Antibody substitutions against LOB domain-containing protein 3

The target is LOB domain-containing protein 3 from Pentapetalae plants, possibly just one domain of it.

Target sequence: MGLQSVSRGRTHQPCAACRMLRRRCDSSCILAPYFPCDEMDKFAKVHNVFGASNVIKMIQIVEERNREDAVKALVYEATARIRDPVYGSTGAICQLQKMVQELKMQL

Starting antibody Fv: VH: EVQLLESGGGLVQPGGSLRLSCAASGFTFDDTLMAWVRQAPGKGLEWVSRILLDGSFIHYADSVKGRFTISRDNSKNTLYLQMNSLRAEDTAVYYCAGDVDDDDDDDDYYEGPVLFHWGQGTLVTVSS VL: DIQMTQSPSSLSASVGDRVTITCRASQSIDDYLAWYQQKPGKAPKLLIYKASTLQTGVPSRFSGSGSGTEFSLTISGLQPDDFATYYCQQTDQLVWTFGQGTKVEIK

The two are predicted to dock like this:
């Protein structure tokens, strides 16, 4: 009998992003590597500043090898915006556009 | 079966305080998103506040920030809204709502935060 | 904040009619959109989430479509039970916003 056994003692925890977005988190989740389940503050910051759809799109368009750096940049920018709200929603849009151009140049 | 039951509404003077409660049953309360949504008489829906998990992720609408405090007691399956410095524009029906669907169907029910269940609402009137 | 604009604000229709309500977001929200039905004196009831997914127990005459900034709710073959007010809601950002509502009345 060549069946794979399922571990009954292991509970899959949704990553921080999926927990906050209230969506299923499986092994193919694009967000899980960058927002582990114990880092809810990290995702909350980028979600608050950029919105969920923009964060997901930014990660999707970047090659996997560059995604960790892209996420670090998003978190840094979001953290800076929370500390200095002078950029507002207009400033966040401009910064996001700038980050997209920088990431595209790395491709 | 999921049930949400609000209480604590009433008549209060401007500058006064009220505490709303929402008793929850029929689901695992501890890992849920809970929210307060209000509706002024004859008006649309307005989100007030949201709380996730054990209270570590709390957000407020700008119109209530600094005056309202959302909290939850997971041991009692109860959501709270402490409302201070009340104003006439806070007059509304206040709904308790949650994102839990205990259906064992496919995981489609976790496709974004969605207010699956609503209480009947409790009326808060702020008037001299 | 993401503004949600519904159109029309009210409409009159007859039983059997096809009605369409639209909802426009001030910025892209991908498909993070829900539709609610509310009858006088009652709490809102979820109809559709993720722009197009029908909640369990909602009649199949209800359908949702759209993504990005433009969304619609369609009722095919309006029934007496469908005369109510309908609200869209975005959940893309942490600050949730509702449309102003669309009242559907008997002609």
């Amino acid at each position: 009998m060549g069946l794979q056994s399922v571990s009954r003692g292991r509970t899959h925890q949704p990553c921080a992003a999926c927990r906050m977005l209230r969506r299923r988190c499986d092994s193919s989740c694009i967000l899980a590597p960058y927002f582990p389940c114990d880092e809810m503050d990290k995702f909350a910051k980028v979600h608050n500043v950029f919105g969920a759809s923009n964060v997901i799109k930014m990660i999707q368009i970047v090659e996997e090898r560059n995604r960790e750096d892209a996420v670090k940049a998003l978190v840094y920018e979001a953290t800076a915006r929370i500390r200095d709200p002078v950029y507002g929603s207009t400033g966040a849009i401009c910064q996001l556009q700038k980050m997209v151009q920088e990431l595209k140049m790395q491709l | 079966e999921v049930q949400l039951l609000e209480s604590g509404g009433g008549l209060v003077q401007p500058g006064g305080s009220l505490r709303l409660s929402c008793a929850a049953s029929g689901f695992t309360f501890d890992d849920t998103l809970m929210a307060w949504v209000r509706q002024a008489p004859g008006k649309g829906l307005e989100w007030v506040s949201r709380i996730l998990l054990d209270g570590s992720f709390i957000h407020y609408a700008d119109s209530v920030k600094g005056r309202f405090t959302i909290s939850r007691d997971n041991s009692k399956n109860t959501l709270y809204l402490q409302m201070n410095s009340l104003r006439a524009e806070d007059t509304a029906v206040y709904y308790c709502a949650g994102d839990v669907d205990d259906d064992d169907d496919d995981d489609d029910y976790y496709e974004g935060p969605v207010l699956f269940h609503w209480g009947q609402g409790t009326l808060v009137t702020v008037s001299s | 904040d993401i503004q949600m604009t519904q159109s029309p604000s009210s409409l009159s229709a007859s039983v059997g009619d096809r009605v369409t309500i639209t909802c426009r977001a001030s910025q892209s929200i991908d498909d993070y959109l829900a539709w609610y039905q509310q009858k006088p004196g009652k709490a809102p009831k979820l109809l559709i989430y993720k722009a197009s997914t029908l909640q369990t127990g909602v009649p199949s005459r209800f359908s949702g479509s759209g993504s990005g900034t433009e969304f619609s709710l369609t009722i095919s073959g309006l029934q007496p039970d469908d005369f109510a007010t309908y609200y869209c809601q975005q959940t893309d950002q942490l600050v949730w916003t509702f449309g102003q509502g669309t009242k559907v009345e008997i002609k």

The starting design has no reliably modelled position on the target, so its contacts are unknown. All structures and binding outcomes here are computational estimates, and none has been measured. Numbering runs sequentially along each chain. Each candidate is built from and compared with the parent sequence, the best design up to that point.

What does heavy-chain L52N do, replacing a CDR-H2 leucine with a polar amide?

Result: It comes out behind in the prediction. With no dependable pose before or after, contacts cannot say why.

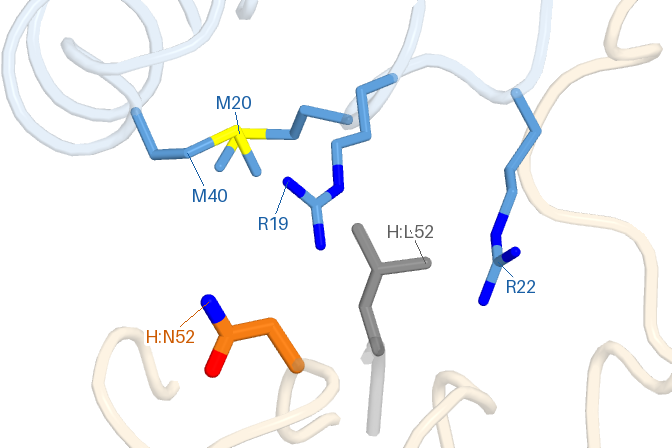
Heavy-chain L52N near target Arg19, Met20, Arg22 and Met40, with the old side chain gray, the new one orange and target residues blue. Here and below, any dashes link polar atoms that lie close in one sampled model; a bond that most other predictions lack is treated as absent in the text.

How does light-chain D92H fare, removing a negative charge from CDR-L3?

Result: Predicted affinity decreases, and the pose remains uncertain.

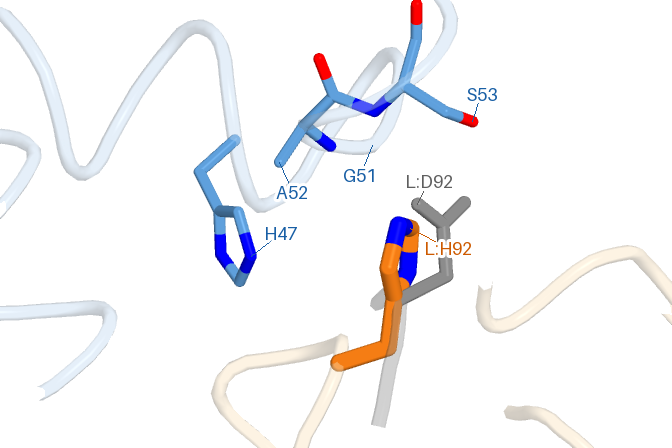
Light-chain D92H with target His47, Gly51, Ala52 and Ser53.

What about heavy-chain E111Y, trading an acid for an aromatic ring in CDR-H3?

Result: It is predicted to be neutral. The antibody still lacks a clear placement, and the parent sequence stays.

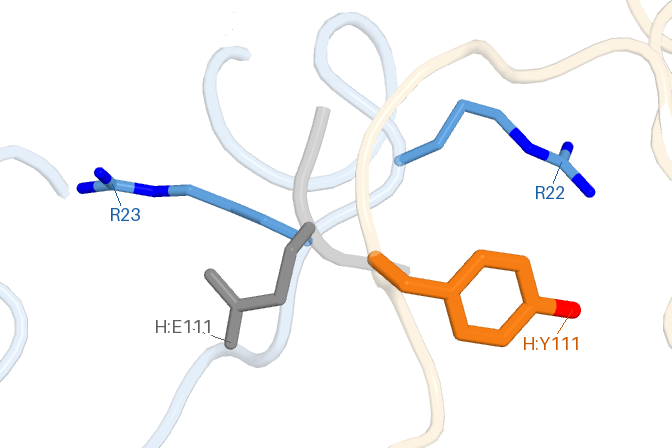
Heavy-chain E111Y with target Arg22 and Arg23.

What happens when heavy-chain D99A trims a CDR-H3 aspartate to a methyl group?

Result: This is predicted to impair binding. The charge may be useful, though no trustworthy pose shows it.

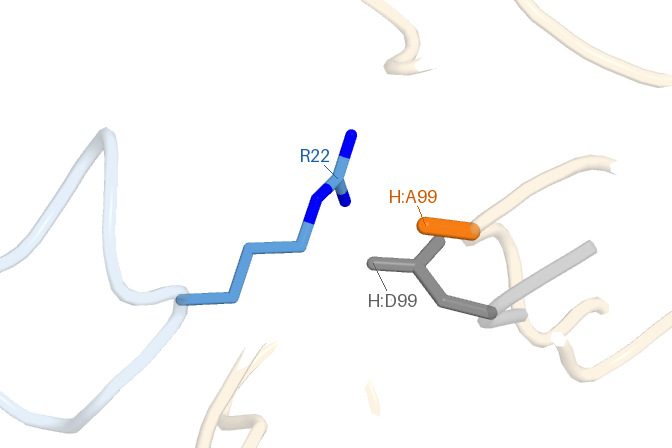
Heavy-chain D99A with target Arg22.

And heavy-chain D107Q, which neutralizes another aspartate in that loop?

Result: Predicted affinity is about unchanged and the pose unresolved, so the substitution is not kept.

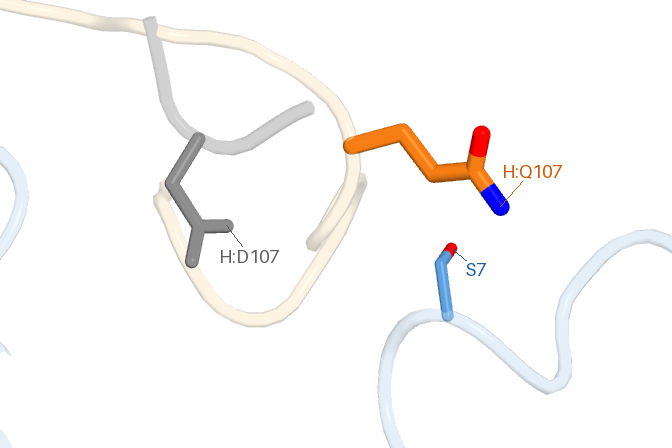
Heavy-chain D107Q with target Ser7, the old binder overlaid on the new pose.

How do heavy-chain L33K, D99L and D107A behave together, adding a base and removing two acids?

Result: The candidate comes out behind in the prediction, again without a settled pose. No single substitution can be blamed.

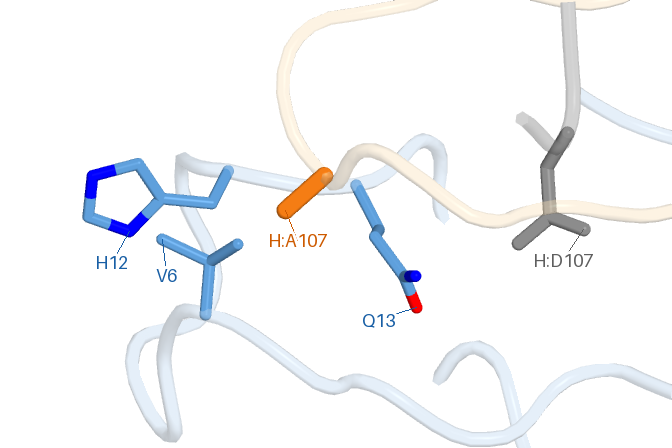
Heavy-chain D107A with target Val6, His12 and Gln13, the old binder overlaid on the new pose.

What follows from heavy-chain D99R with light-chain Q93R and L94N?

Result: The combination is predicted to be deleterious, and its placement is unclear. Every candidate lacking heavy-chain Asp99 has lost ground, although only D99A isolates that position.

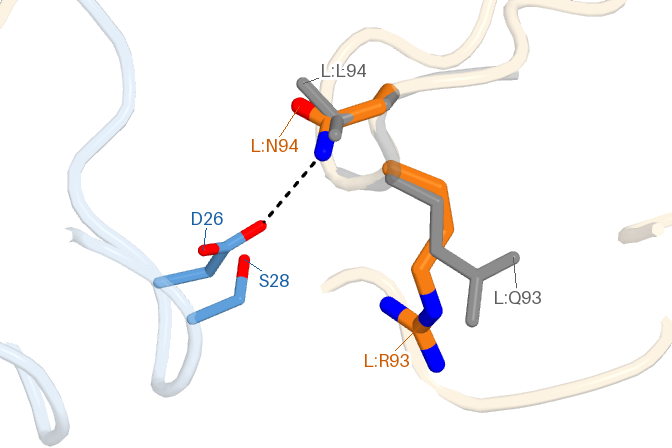
Light-chain L94N and Q93R with target Asp26 and Ser28, the old binder overlaid on the new pose.

What does light-chain L94P do, putting proline in place of a CDR-L3 leucine?

Result: Predicted affinity increases greatly, and this becomes the parent sequence. A well-defined pose appears, with light-chain Pro94 resting against target His47 and Asn48. Proline restricts the backbone, so it may hold the loop in a shape that fits this helix.

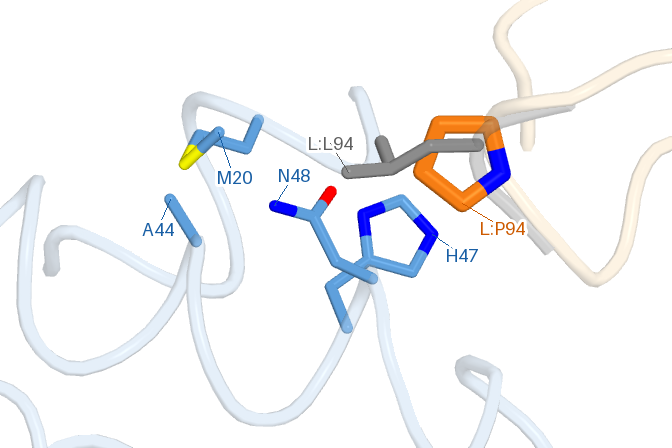
Light-chain L94P with target Met20, Ala44, His47 and Asn48.

Heavy-chain Phe57 in CDR-H2 lies against target Met20, Met40 and Ala44. What does the added hydroxyl of F57Y do?

Result: It is predicted to be neutral and is not kept. The tyrosine retains the packing and hydrogen-bonds to target Asp41, while heavy-chain Gly112 loses its backbone bond to target Leu21. The gain and loss may cancel.

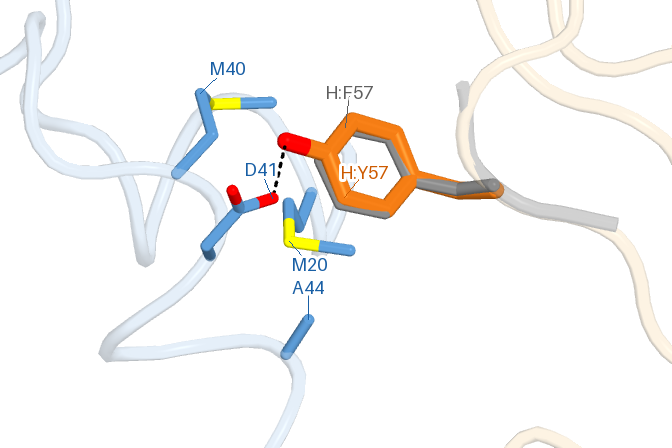
Heavy-chain F57Y with target Met20, Met40, Asp41 and Ala44.

Heavy-chain Gly112 in CDR-H3 makes that backbone bond to target Leu21. What happens with G112Y?

Result: The prediction puts it behind. The bond shifts to target Arg22, which also gains contact with heavy-chain Leu33 and Leu52. Light-chain Ser28 gains a hydrogen bond to target Ser53, but light-chain Tyr32 and Asp92 stop packing there. The bulky ring may displace the fit across both chains.

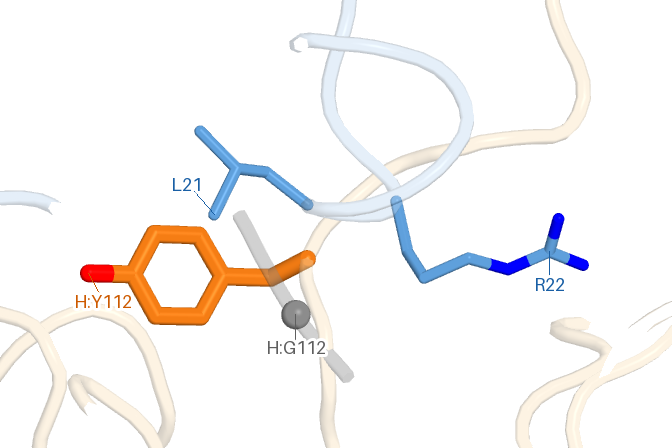
Heavy-chain G112Y with target Leu21 and Arg22.

What if heavy-chain F57R replaces the ring beside target Met20, Met40 and Ala44 with a positive charge?

Result: Predicted affinity decreases sharply, even though the arginine keeps those neighbors and forms a salt bridge with target Asp41. Since phenylalanine and tyrosine perform alike, this largely nonpolar patch probably prefers an aromatic ring to a charge.

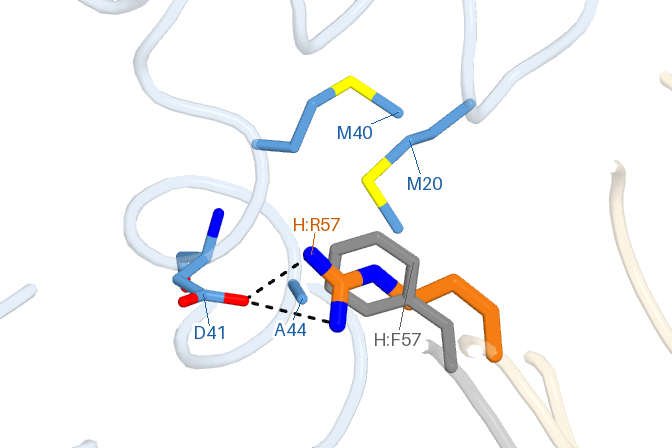
Heavy-chain F57R with target Met20, Met40, Asp41 and Ala44.

Heavy-chain Leu52 touches target Met20, heavy-chain Glu111 touches target Arg23, and light-chain Asp92 hydrogen-bonds to target His47, Ala52 and Ser53. How do heavy-chain L52Y and E111G fare with light-chain D92V?

Result: They come out far behind in the prediction, and the defined pose is lost. Valine cannot make the aspartate's side-chain hydrogen bonds, a plausible cause, but the three effects cannot be separated.

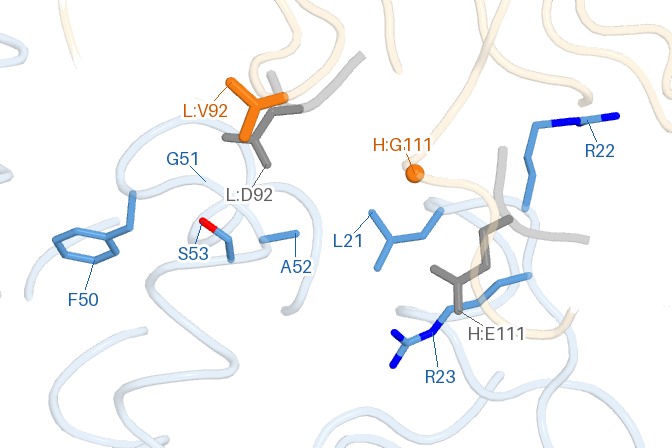
Light-chain D92V and heavy-chain E111G with target Leu21 to Arg23 and Phe50 to Ser53.

Light-chain Gln93 in CDR-L3 only grazes target Val49, Phe50 and Gly51. What does Q93K change?

Result: It is predicted to improve binding and joins the parent sequence. The lysine hydrogen-bonds to the backbone of target Val49 and lies along Phe50 and Gly51. Its length likely lets it pack while its amine reaches a backbone carbonyl.

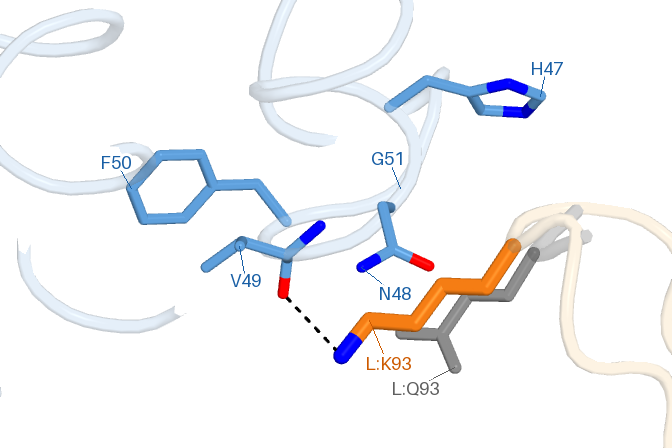
Light-chain Q93K with target His47 to Gly51.

Light-chain Pro94 sits against target His47 and Asn48. What does lysine do here, in P94K?

Result: It is predicted to be strongly deleterious, leaving no reliable pose. Leucine also gives none, which suggests that proline's compact, rigid ring is what matters.

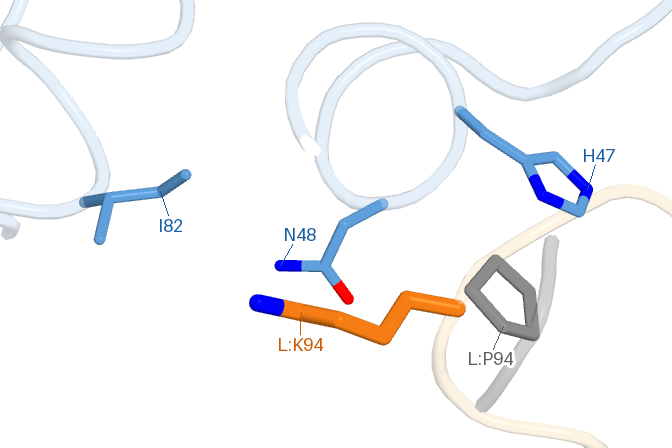
Light-chain P94K with target His47, Asn48 and Ile82, the variant overlaid on the earlier pose.

Heavy-chain Leu53 in CDR-H2 leans on target Arg19. How does L53D fare?

Result: The substitution is predicted to be beneficial and is carried forward. The aspartate forms salt bridges with target Arg19 and Arg22. Heavy-chain Asp54 now pairs with Arg19 too, while heavy-chain Leu33 and Phe57 gain contact with target Arg22 and Asp41, respectively. An acid probably complements these arginines better than leucine does.

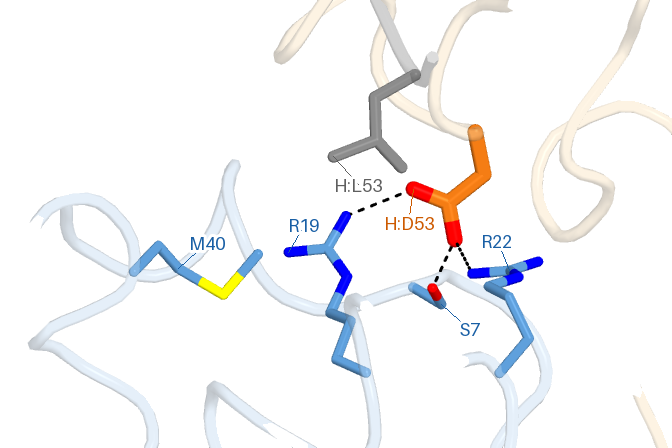
Heavy-chain L53D with target Ser7, Arg19, Arg22 and Met40.

Light-chain Asp31 in CDR-L1 makes a salt bridge and a backbone hydrogen bond with target Arg23. What is the effect of D31Q?

Result: This is predicted to impair binding. The glutamine has no lasting target contact, and packing on target Asp41, Ala52 and Ser53 thins. Light-chain Tyr32 gains a hydrogen bond to Arg23, apparently a poor replacement for the charge pair.

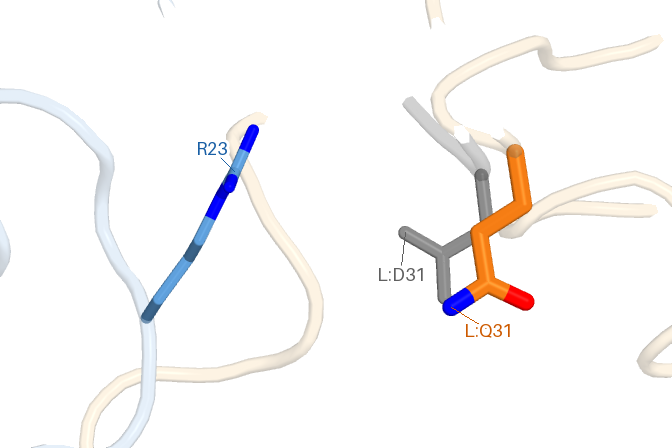
Light-chain D31Q with target Arg23.

Heavy-chain Phe57 contacts target Met20, Met40, Asp41 and Ala44, heavy-chain Pro113 rests on target Leu21 and Arg22, and light-chain Asp30 packs and hydrogen-bonds at target Ser53. What do heavy-chain F57Y and P113G do alongside light-chain D30G?

Result: The candidate comes out ahead in the prediction, and all three are kept. Heavy-chain Tyr57 stays on target Met20 and Ala44 and now hydrogen-bonds to target His47 and Asn48. Heavy-chain Gly113 bonds backbone to backbone with target Arg22, and heavy-chain Tyr109 gains a backbone bond to target Arg10. Light-chain Gly30 keeps the bond to target Ser53, though light-chain Asp92 loses its packing on target Ala52. The glycines may let the loops settle, but no substitution earns individual credit, and F57Y alone is neutral in an earlier parent sequence.

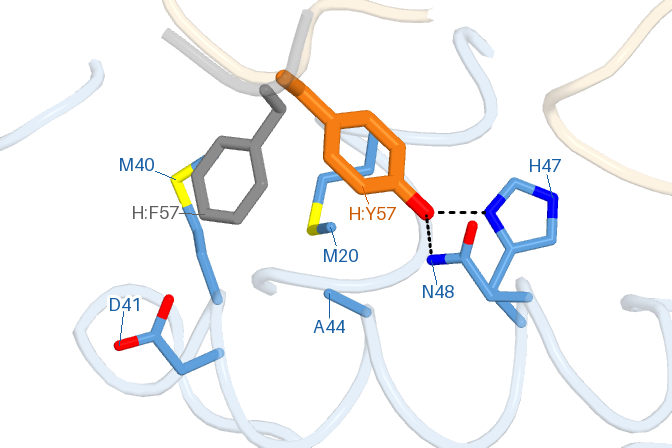
Heavy-chain F57Y with target Met20, Met40, Asp41, Ala44, His47 and Asn48.

The best design carries heavy-chain L53D, F57Y and P113G and light-chain D30G, Q93K and L94P. It comes out far ahead of the start in the prediction, with a confidently modelled interface.

Its sequence: VH: EVQLLESGGGLVQPGGSLRLSCAASGFTFDDTLMAWVRQAPGKGLEWVSRILDDGSYIHYADSVKGRFTISRDNSKNTLYLQMNSLRAEDTAVYYCAGDVDDDDDDDDYYEGGVLFHWGQGTLVTVSS VL: DIQMTQSPSSLSASVGDRVTITCRASQSIGDYLAWYQQKPGKAPKLLIYKASTLQTGVPSRFSGSGSGTEFSLTISGLQPDDFATYYCQQTDKPVWTFGQGTKVEIK

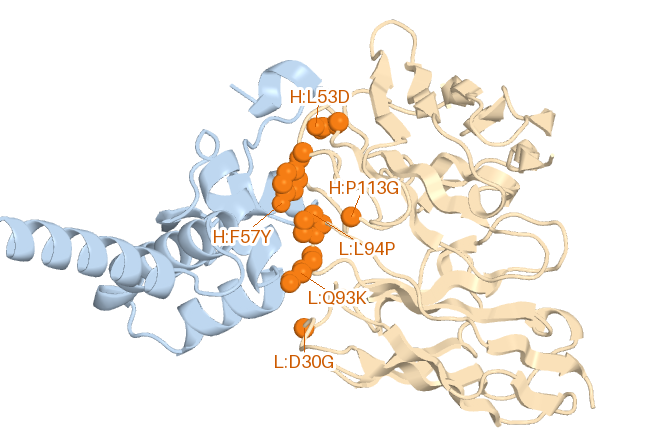
The whole final complex, target pale blue and binder pale orange, with side chains that differ from the start as orange spheres.

What does this target want from a binder?

The predictions favor acids facing its arginines. Heavy-chain Asp53 pairs with target Arg19 and Arg22, heavy-chain Asp99 with Arg22, and light-chain Asp31 with Arg23, each supported by a single substitution. Heavy-chain Asp31, Asp54 and Asp106 add salt bridges, and heavy-chain Tyr109 and Tyr110 pack broadly between target Arg10 and Asp26, although these positions are untested.

Along target His47 to Ser53, the predictions favor a close-fitting light-chain CDR-L3, with hydrogen-bonding Asp92, long Lys93 and, above all, rigid Pro94. The heavy chain does best with an aromatic ring at 57 against target Met20 and Ala44, and glycine at 112, whose backbone meets target Arg22.

The predictions argue against arginine at heavy-chain 57, bulk at heavy-chain 112, asparagine at heavy-chain 52, and giving up light-chain Pro94 or the arginine-facing acids. An added salt bridge or hydrogen bond is not enough by itself, since the surrounding fit also has to hold.